The target is a halobacterial output domain-containing protein from the Natrialbaceae. Its site is an acidic surface where two loops meet neighbouring helices and strands, and the binder was a nanobody, numbered here sequentially along its chain.

Target sequence: MANGGDTADTSIRTATSQAVVEAVATAEGIPPAELCPPEYEPLHDVIDPEALDALFAPRSHGGPRPGGTVTFTYCGYDVTVETDGTVRLE

Starting nanobody: EVQLVESGGGLVQAGESLRLSCAASGSSPGFKMIGWYRQPPGKQREGVAAIFRSDRRGYAESVKGRFAISKANAKNTVYLQMNSLRPEDTAVYYCKVRAKKNAYWGQGTQVTVSS

Backbone model:
């Protein structure tokens, strides 16, 4: 389950769900591994990480998705994933 | 600033229940979470339960199904209902508020669960 599959060694180190976790961990000043219950909400309780990753997966031609952002509250931040996949915290 | 005062600790027997209260006063912008931590004898402080700004609750695995965190809107008070207590729940219990740039802790209240 954790073996090899989740690391995709050469590829998506910046999957959108991981980018969200990393942004919040950075804002909190802790390693991502410490961003865990009960002190912090797990991302899965807030939004399906696989669905989020699928929504912002690169297109065949690498273009941004037309016209959409996703917003949600996670770990006390208002998280916005911009159309180009950029994560913004407030 | 936020001030936190815990109460409700004491000595109980295994299997009994206890309710802790955390009275909060003051304010801090950017509220993120209020919750309970505990420090068992000779061990590091660990998280127990939290209410997040989203109003979702989180629990440590060791307390799921036995403990419930709640809040009283009118009183700025957060509660931890602790049911089916076990000797391993013995600890000093602390209330914590986490806000954008600051965290605030209460003084702690002792809970002792005897066999």
């Amino acid at each position: 389950m954790a073996n090899g599959g989740d690391t995709a060694d050469t590829s998506i180190r910046t999957a959108t769900s991981q980018a969200v976790v990393e942004a919040v961990a950075t804002a909190e000043g802790i390693p991502p591994a410490e961003l865990c219950p009960p002190e912090y909400e797990p991302l899965h309780d807030v939004i399906d990480p696989e669905a989020l990753d699928a929504l912002f997966a690169p297109r065949s031609h690498g273009g941004p998705r037309p016209g959409g952002t996703v917003t949600f509250t996670y770990c006390g931040y208002d998280v916005t994933v911009e159309t180009d996949g950029t994560v913004r915290l407030e | 600033e936020v001030q936190l005062v815990e109460s409700g600790g004491g000595l109980v027997q295994a299997g009994e229940s206890l309710r802790l209260s955390c009275a909060a006063s003051g304010s801090s912008p950017g509220f993120k979470m209020i919750g309970w931590y505990r420090q068992p004898p000779g061990k590091q402080r660990e998280g127990v339960a939290a209410i997040f700004r989203s109003d979702r609750r989180g629990y440590a695995e060791s307390v799921k199904g036995r403990f419930a965190i709640s809040k009283a809107n009118a009183k700025n008070t957060v509660y931890l209902q602790m049911n089916s207590l076990r000797p391993e729940d013995t600890a000093v219990y602390y209330c914590k508020v986490r806000a954008k740039k600051n965290a605030y802790w209460g003084q702690g209240t002792q809970v002792t669960v005897s066999s």

One target loop runs from P37 to E41, and the other holds C75 and G76. Helices supply E28, D45 and V46, and strands supply T73, Y74, Y77, D78 and E90. At the start, the nanobody's K32 and R98 paired with target E28, its R53 with target D78, and its R56 with target E41, while its M33, Y37 and F52 lay against the first loop. All structures and outcomes here are predictions, with no binding measurements behind them.

## Mutant 1

F52L + R56Y, both in CDR2, gave a poorer predicted binder than the start. F52 had lain across target E39, Y40 and E41; leucine no longer reached E39, and neither did the binder's M33. Tyrosine rested against target E41, P42 and D45 but lacked arginine's salt bridge to E41 and hydrogen bond to the T73 backbone. Either loss could have mattered.

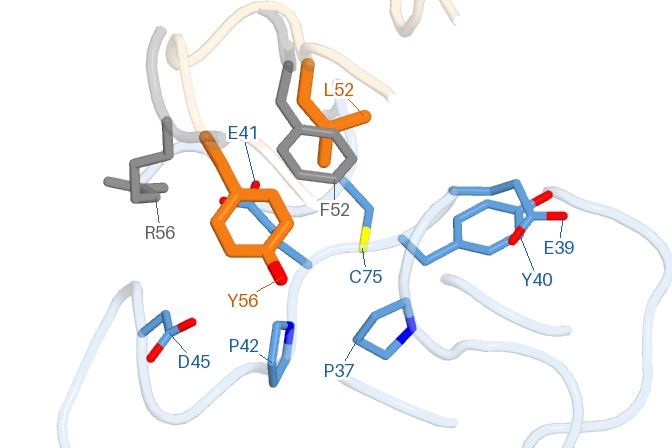
F52L + R56Y near target E39, Y40, E41 and D45, with old side chains gray, new ones orange and target residues blue. Only one of the repeated predictions is pictured each time, with dashes for its possible hydrogen bonds; some don't hold up in repeat predictions, and the text doesn't count them.

## Mutant 2

R53S + R56K was predicted to weaken binding. R53 had paired with target D78 and hydrogen-bonded to the G76 backbone, whereas the short serine made no lasting contact. Lysine kept the charge at 56 but moved from target E41, V46 and T73 to D45, suggesting that charge alone did not reproduce arginine's contacts.

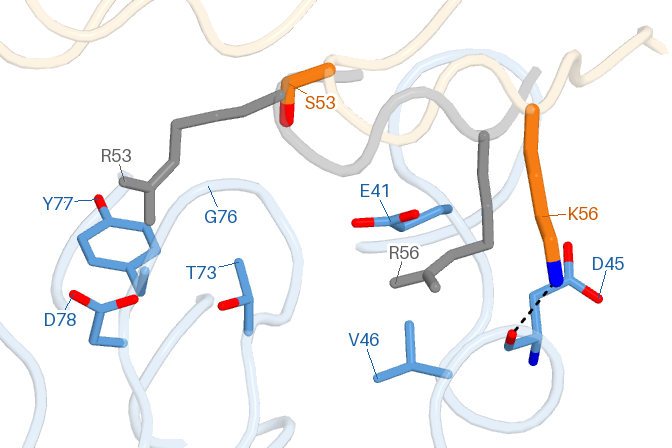
R53S + R56K near target E41, D45, G76 and D78.

## Mutant 3

K32R + R53F was inferior by the score. In CDR1, arginine still touched target G76 but lost lysine's links to E28 and Y77. Phenylalanine could not pair with target D78 and found no stable partner. New bonds from the binder's Y37 and K96 to target E39 apparently did not compensate.

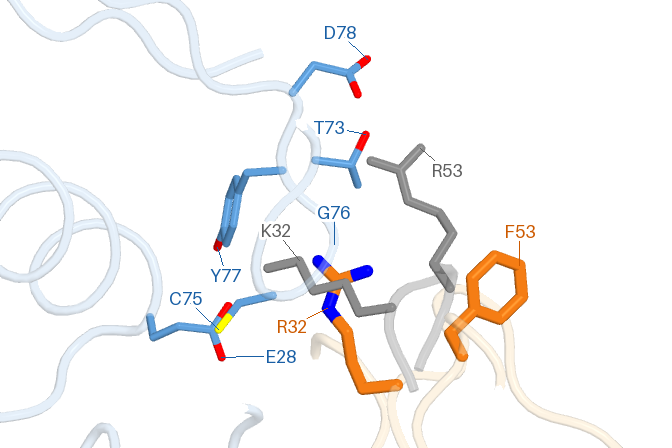
K32R + R53F near target E28, G76, Y77 and D78.

## Mutant 4

R53D + G58I was far less likely to bind, by the model, which could not place it reliably. Aspartate replaced the partner of target D78 with a like charge, plausibly causing repulsion. Isoleucine also added bulk where glycine had grazed target P38.

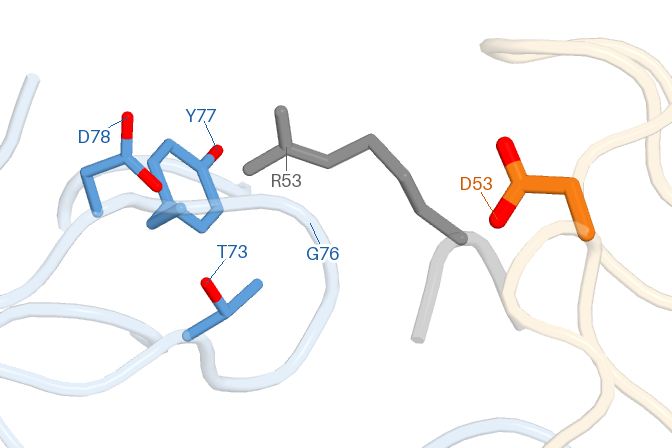
R53D near target T73, G76, Y77 and D78.

## Mutant 5

K32R + K101Q was predicted to strengthen binding and became the best design so far. R32 gave up the salt bridge to target E28 and the hydrogen bond to Y77, but stayed against G76 and Y77 and bonded to the G76 backbone. CDR3 position 101 had no persistent contact before or after. The new bond may have helped, though neither mutation was tested alone.

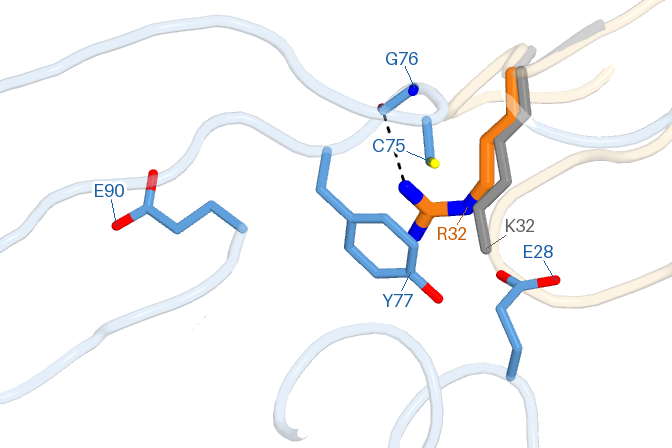
K32R near target E28, G76 and Y77.

## Mutant 6

For S54K + R98F, the predicted effect was strongly negative, and no dependable complex emerged. In CDR3, R98 had paired with target E28, lain against Y40 and bonded to the E39 backbone. A phenyl ring can make neither polar link. Lysine also displaced the small serine that had hydrogen-bonded to target E41.

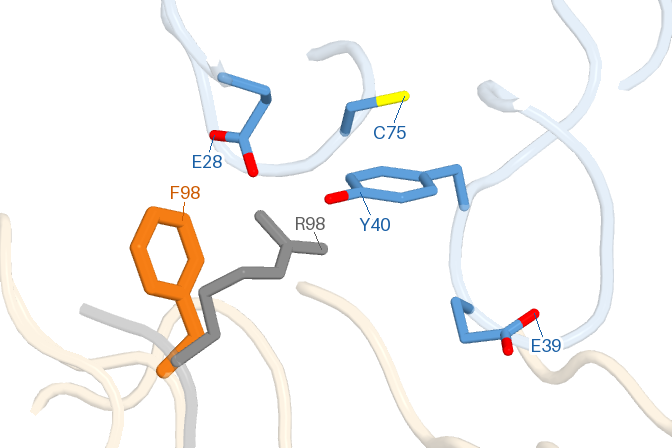
R98F, laid onto the earlier design's pose, near target E28, E39 and Y40.

## Mutant 7

F52L + R98Y made a much poorer predicted binder, with no trustworthy placement. Tyrosine can donate a hydrogen bond but has no positive charge for target E28, and leucine offers the E39–E41 stretch less surface than phenylalanine. Two supports for the same target loop were probably weakened together.

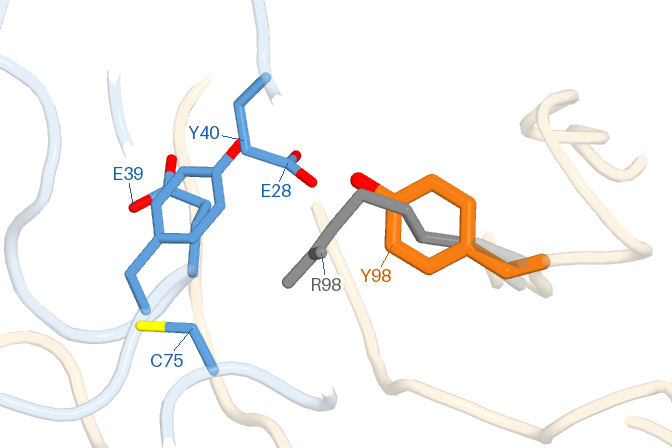
R98Y, laid onto the earlier design's pose, near target E28, E39 and Y40.

## Mutant 8

F31A + R32K was less likely to bind, by the model. Lysine recovered its bonds to target E28 and Y77 but lost the one to the G76 backbone, and alanine removed F31's light touch on G76. This fitted a preference for arginine at 32, although the missing ring could also explain it.

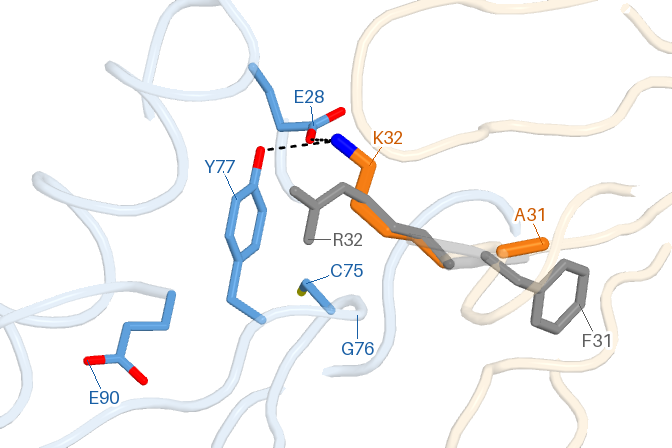
F31A + R32K near target E28, G76 and Y77.

## Mutant 9

Y59K + R98Y was markedly inferior by the score, and its position on the target was uncertain. Y59, in CDR2, had only brushed target P38, so losing R98's bonds to target E28 and E39 seemed the likelier cause.

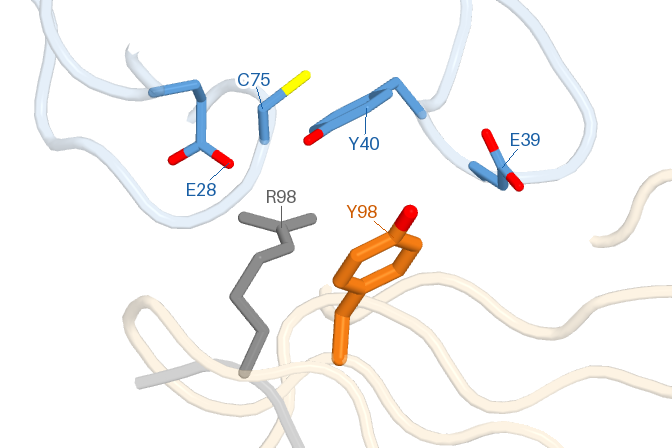
R98Y near target E28, E39 and Y40.

## Mutant 10

The predicted effect of R32L + R56N was negative. Leucine still touched target G76 but could not bond to its backbone, and it lost Y77. Asparagine reduced the salt bridge with target E41 to a hydrogen bond and no longer reached V46. The binder's K100 gained a bond to the target E90 backbone, apparently too little to offset these losses.

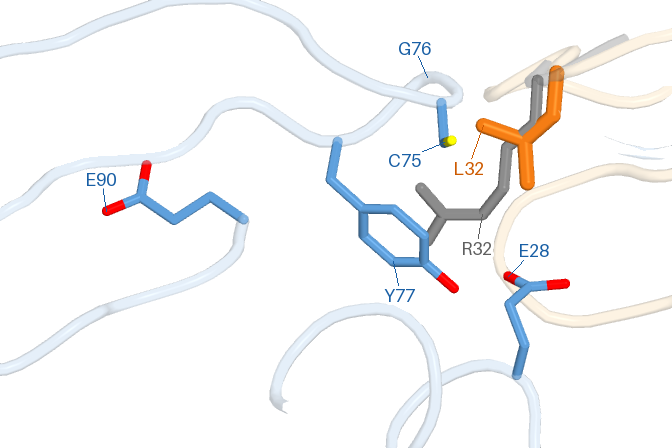
R32L near target G76, Y77 and E90.

## Mutant 11

F52L + S54V was predicted to weaken binding sharply, leaving no convincing bound arrangement. Valine removed the hydroxyl that had bonded to target E41, while leucine replaced the ring covering E39 to E41. R98 was retained, so changes in CDR2 alone could unsettle the modelled complex.

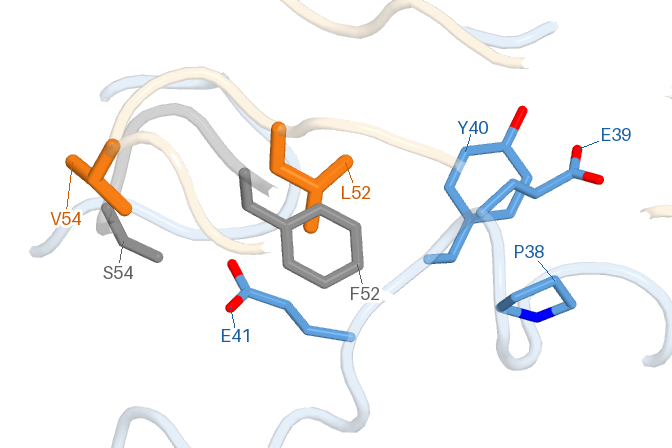
F52L + S54V near target E39, Y40 and E41.

## Mutant 12

With F52G + R98H, the nanobody was far less likely to bind, by the model, and could not be placed with confidence. Glycine removed the side chain lying on target E39 to E41. Histidine, shorter than arginine and mostly neutral, was presumably a poor partner for target E28.

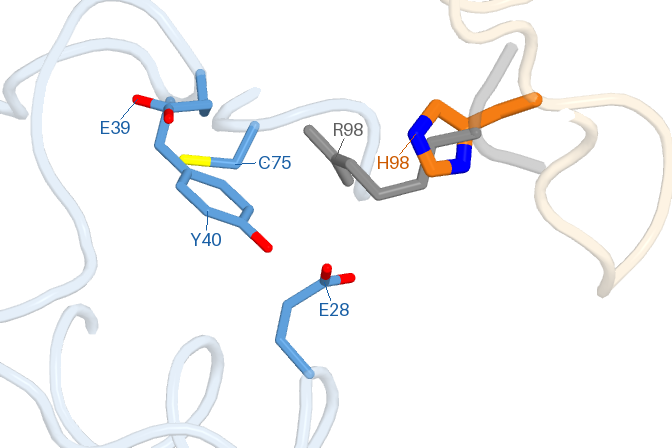
R98H, laid onto the earlier design's pose, near target E28, E39 and Y40.

## Mutant 13

S28T + P29S was superior by the score and was carried forward with K32R + K101Q. Neither CDR1 position held a target contact before or after. Elsewhere, the binder's R32 bonded to the target E90 backbone, its F52 reached target C75, and its S54 traded the bond to target E41 for contact with T73. Removing proline may have let the loop settle differently, but direct contacts did not explain the gain.

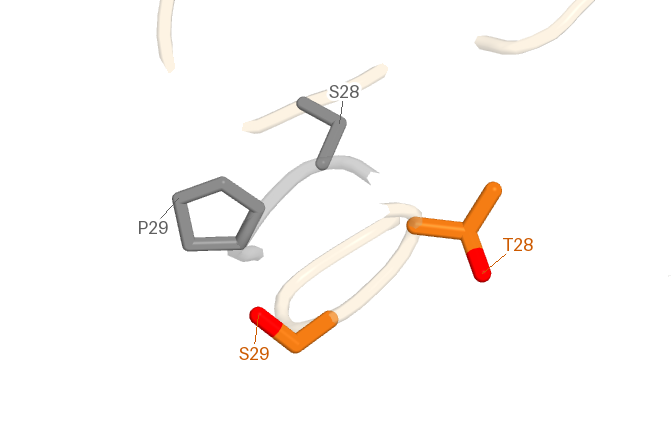
S28T + P29S, with no target residue close enough to be drawn.

## Mutant 14

R32Q + F52W was a much poorer predicted binder. Tryptophan spread across target P37 to P42 and bonded to the P38 and E39 backbones, but lost C75. Glutamine kept only a touch on target G76, giving up Y77 and the backbone bonds to G76 and E90. The binder's S54 and R56 also lost their links to target T73. Wider coverage of one loop seemingly could not replace the hold on the other and its flanking strands.

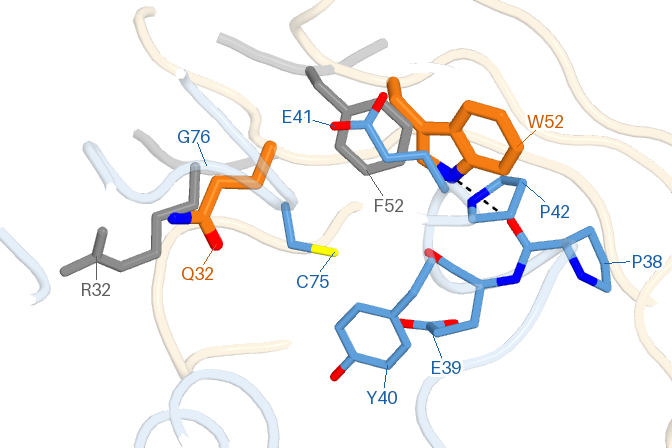
R32Q + F52W near target P38, E39, C75 and G76.

## Mutant 15

G58S + A103K had a positive predicted effect and joined the best design so far. Serine turned a glancing contact with target P38 into packing. In CDR3, lysine formed a salt bridge to target E28 where alanine had held no contact. The binder's Y37 and K96 also gained bonds to target E39, while its R53 stopped resting on target G76. Both a closer fit and better charge pairing may have contributed.

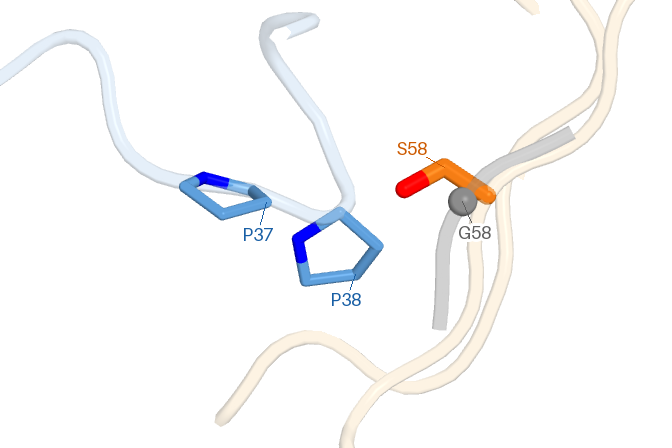
G58S near target P37 and P38.

## Mutant 16

M33L + A50R was far inferior by the score, with no reliable fit to the target. M33, in CDR1, had lain against target E39, and A50, in CDR2, had only skimmed P38 and E39. Despite its complementary charge, arginine may have been too large there, or branched leucine may have fitted less well than methionine.

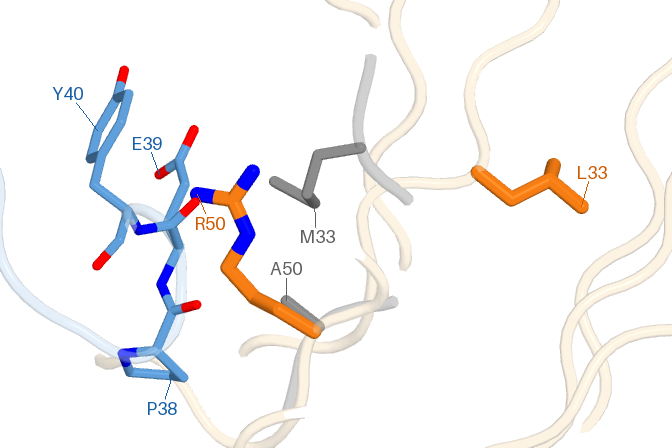
M33L + A50R, laid onto the earlier design's pose, near target P38, E39 and Y40.

## Mutant 17

A50M + F52V was predicted to weaken binding. Methionine settled against target P38 and E39, but valine only grazed E41, C75 and G76, where phenylalanine had packed against E39, E41 and C75. The binder's R98 also lost its bond to the target E39 backbone. Added bulk at 50 apparently did not replace the ring at 52.

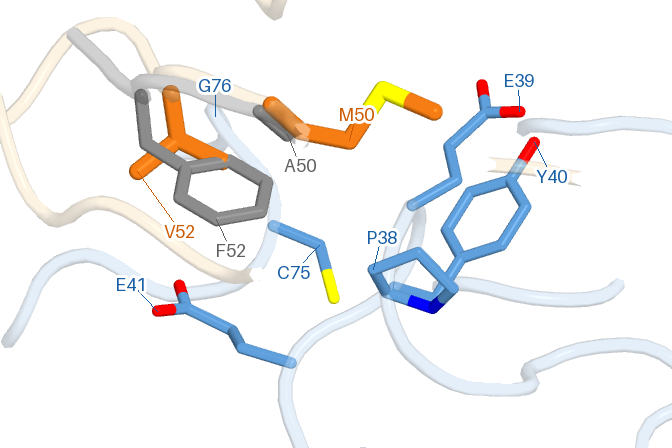
A50M + F52V near target P38, E39, E41 and C75.

## What the predictions favor

The best design overall was mutant 15, carrying S28T + P29S + K32R + G58S + K101Q + A103K. It was a far better predicted binder than the start, with a confidently modelled interface.

Final nanobody: EVQLVESGGGLVQAGESLRLSCAASGSTSGFRMIGWYRQPPGKQREGVAAIFRSDRRSYAESVKGRFAISKANAKNTVYLQMNSLRPEDTAVYYCKVRAKQNKYWGQGTQVTVSS

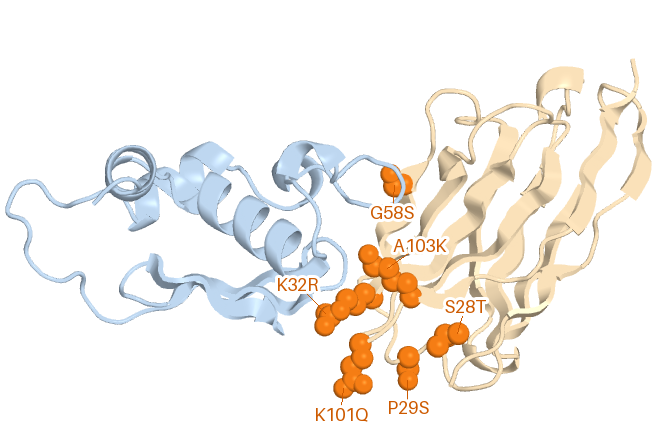
The final complex, with the target pale blue, the binder pale orange and side chains that differ from the start as orange spheres.

The predictions favor long, positive side chains facing the target's acids: binder R53 for D78, R56 for E41, R98 for E28 and E39, K96 for E39, and K103 for E28. Arginine also suited exposed backbone, with binder R32 bonding to target G76 and E90, R56 to T73, and R98 to E39 and C75. For packing, they favor phenylalanine at binder position 52 against target E39, E41 and C75, M33 and Y37 beside target E39, and a small serine at 58 against target P38.

The model argues most consistently against replacing binder R98 or F52, and also against losing R32, R53 or R56, placing an acid opposite target D78, or enlarging binder position 50. Because every mutant carried a pair of mutations, these preferences are inferences from patterns across the series.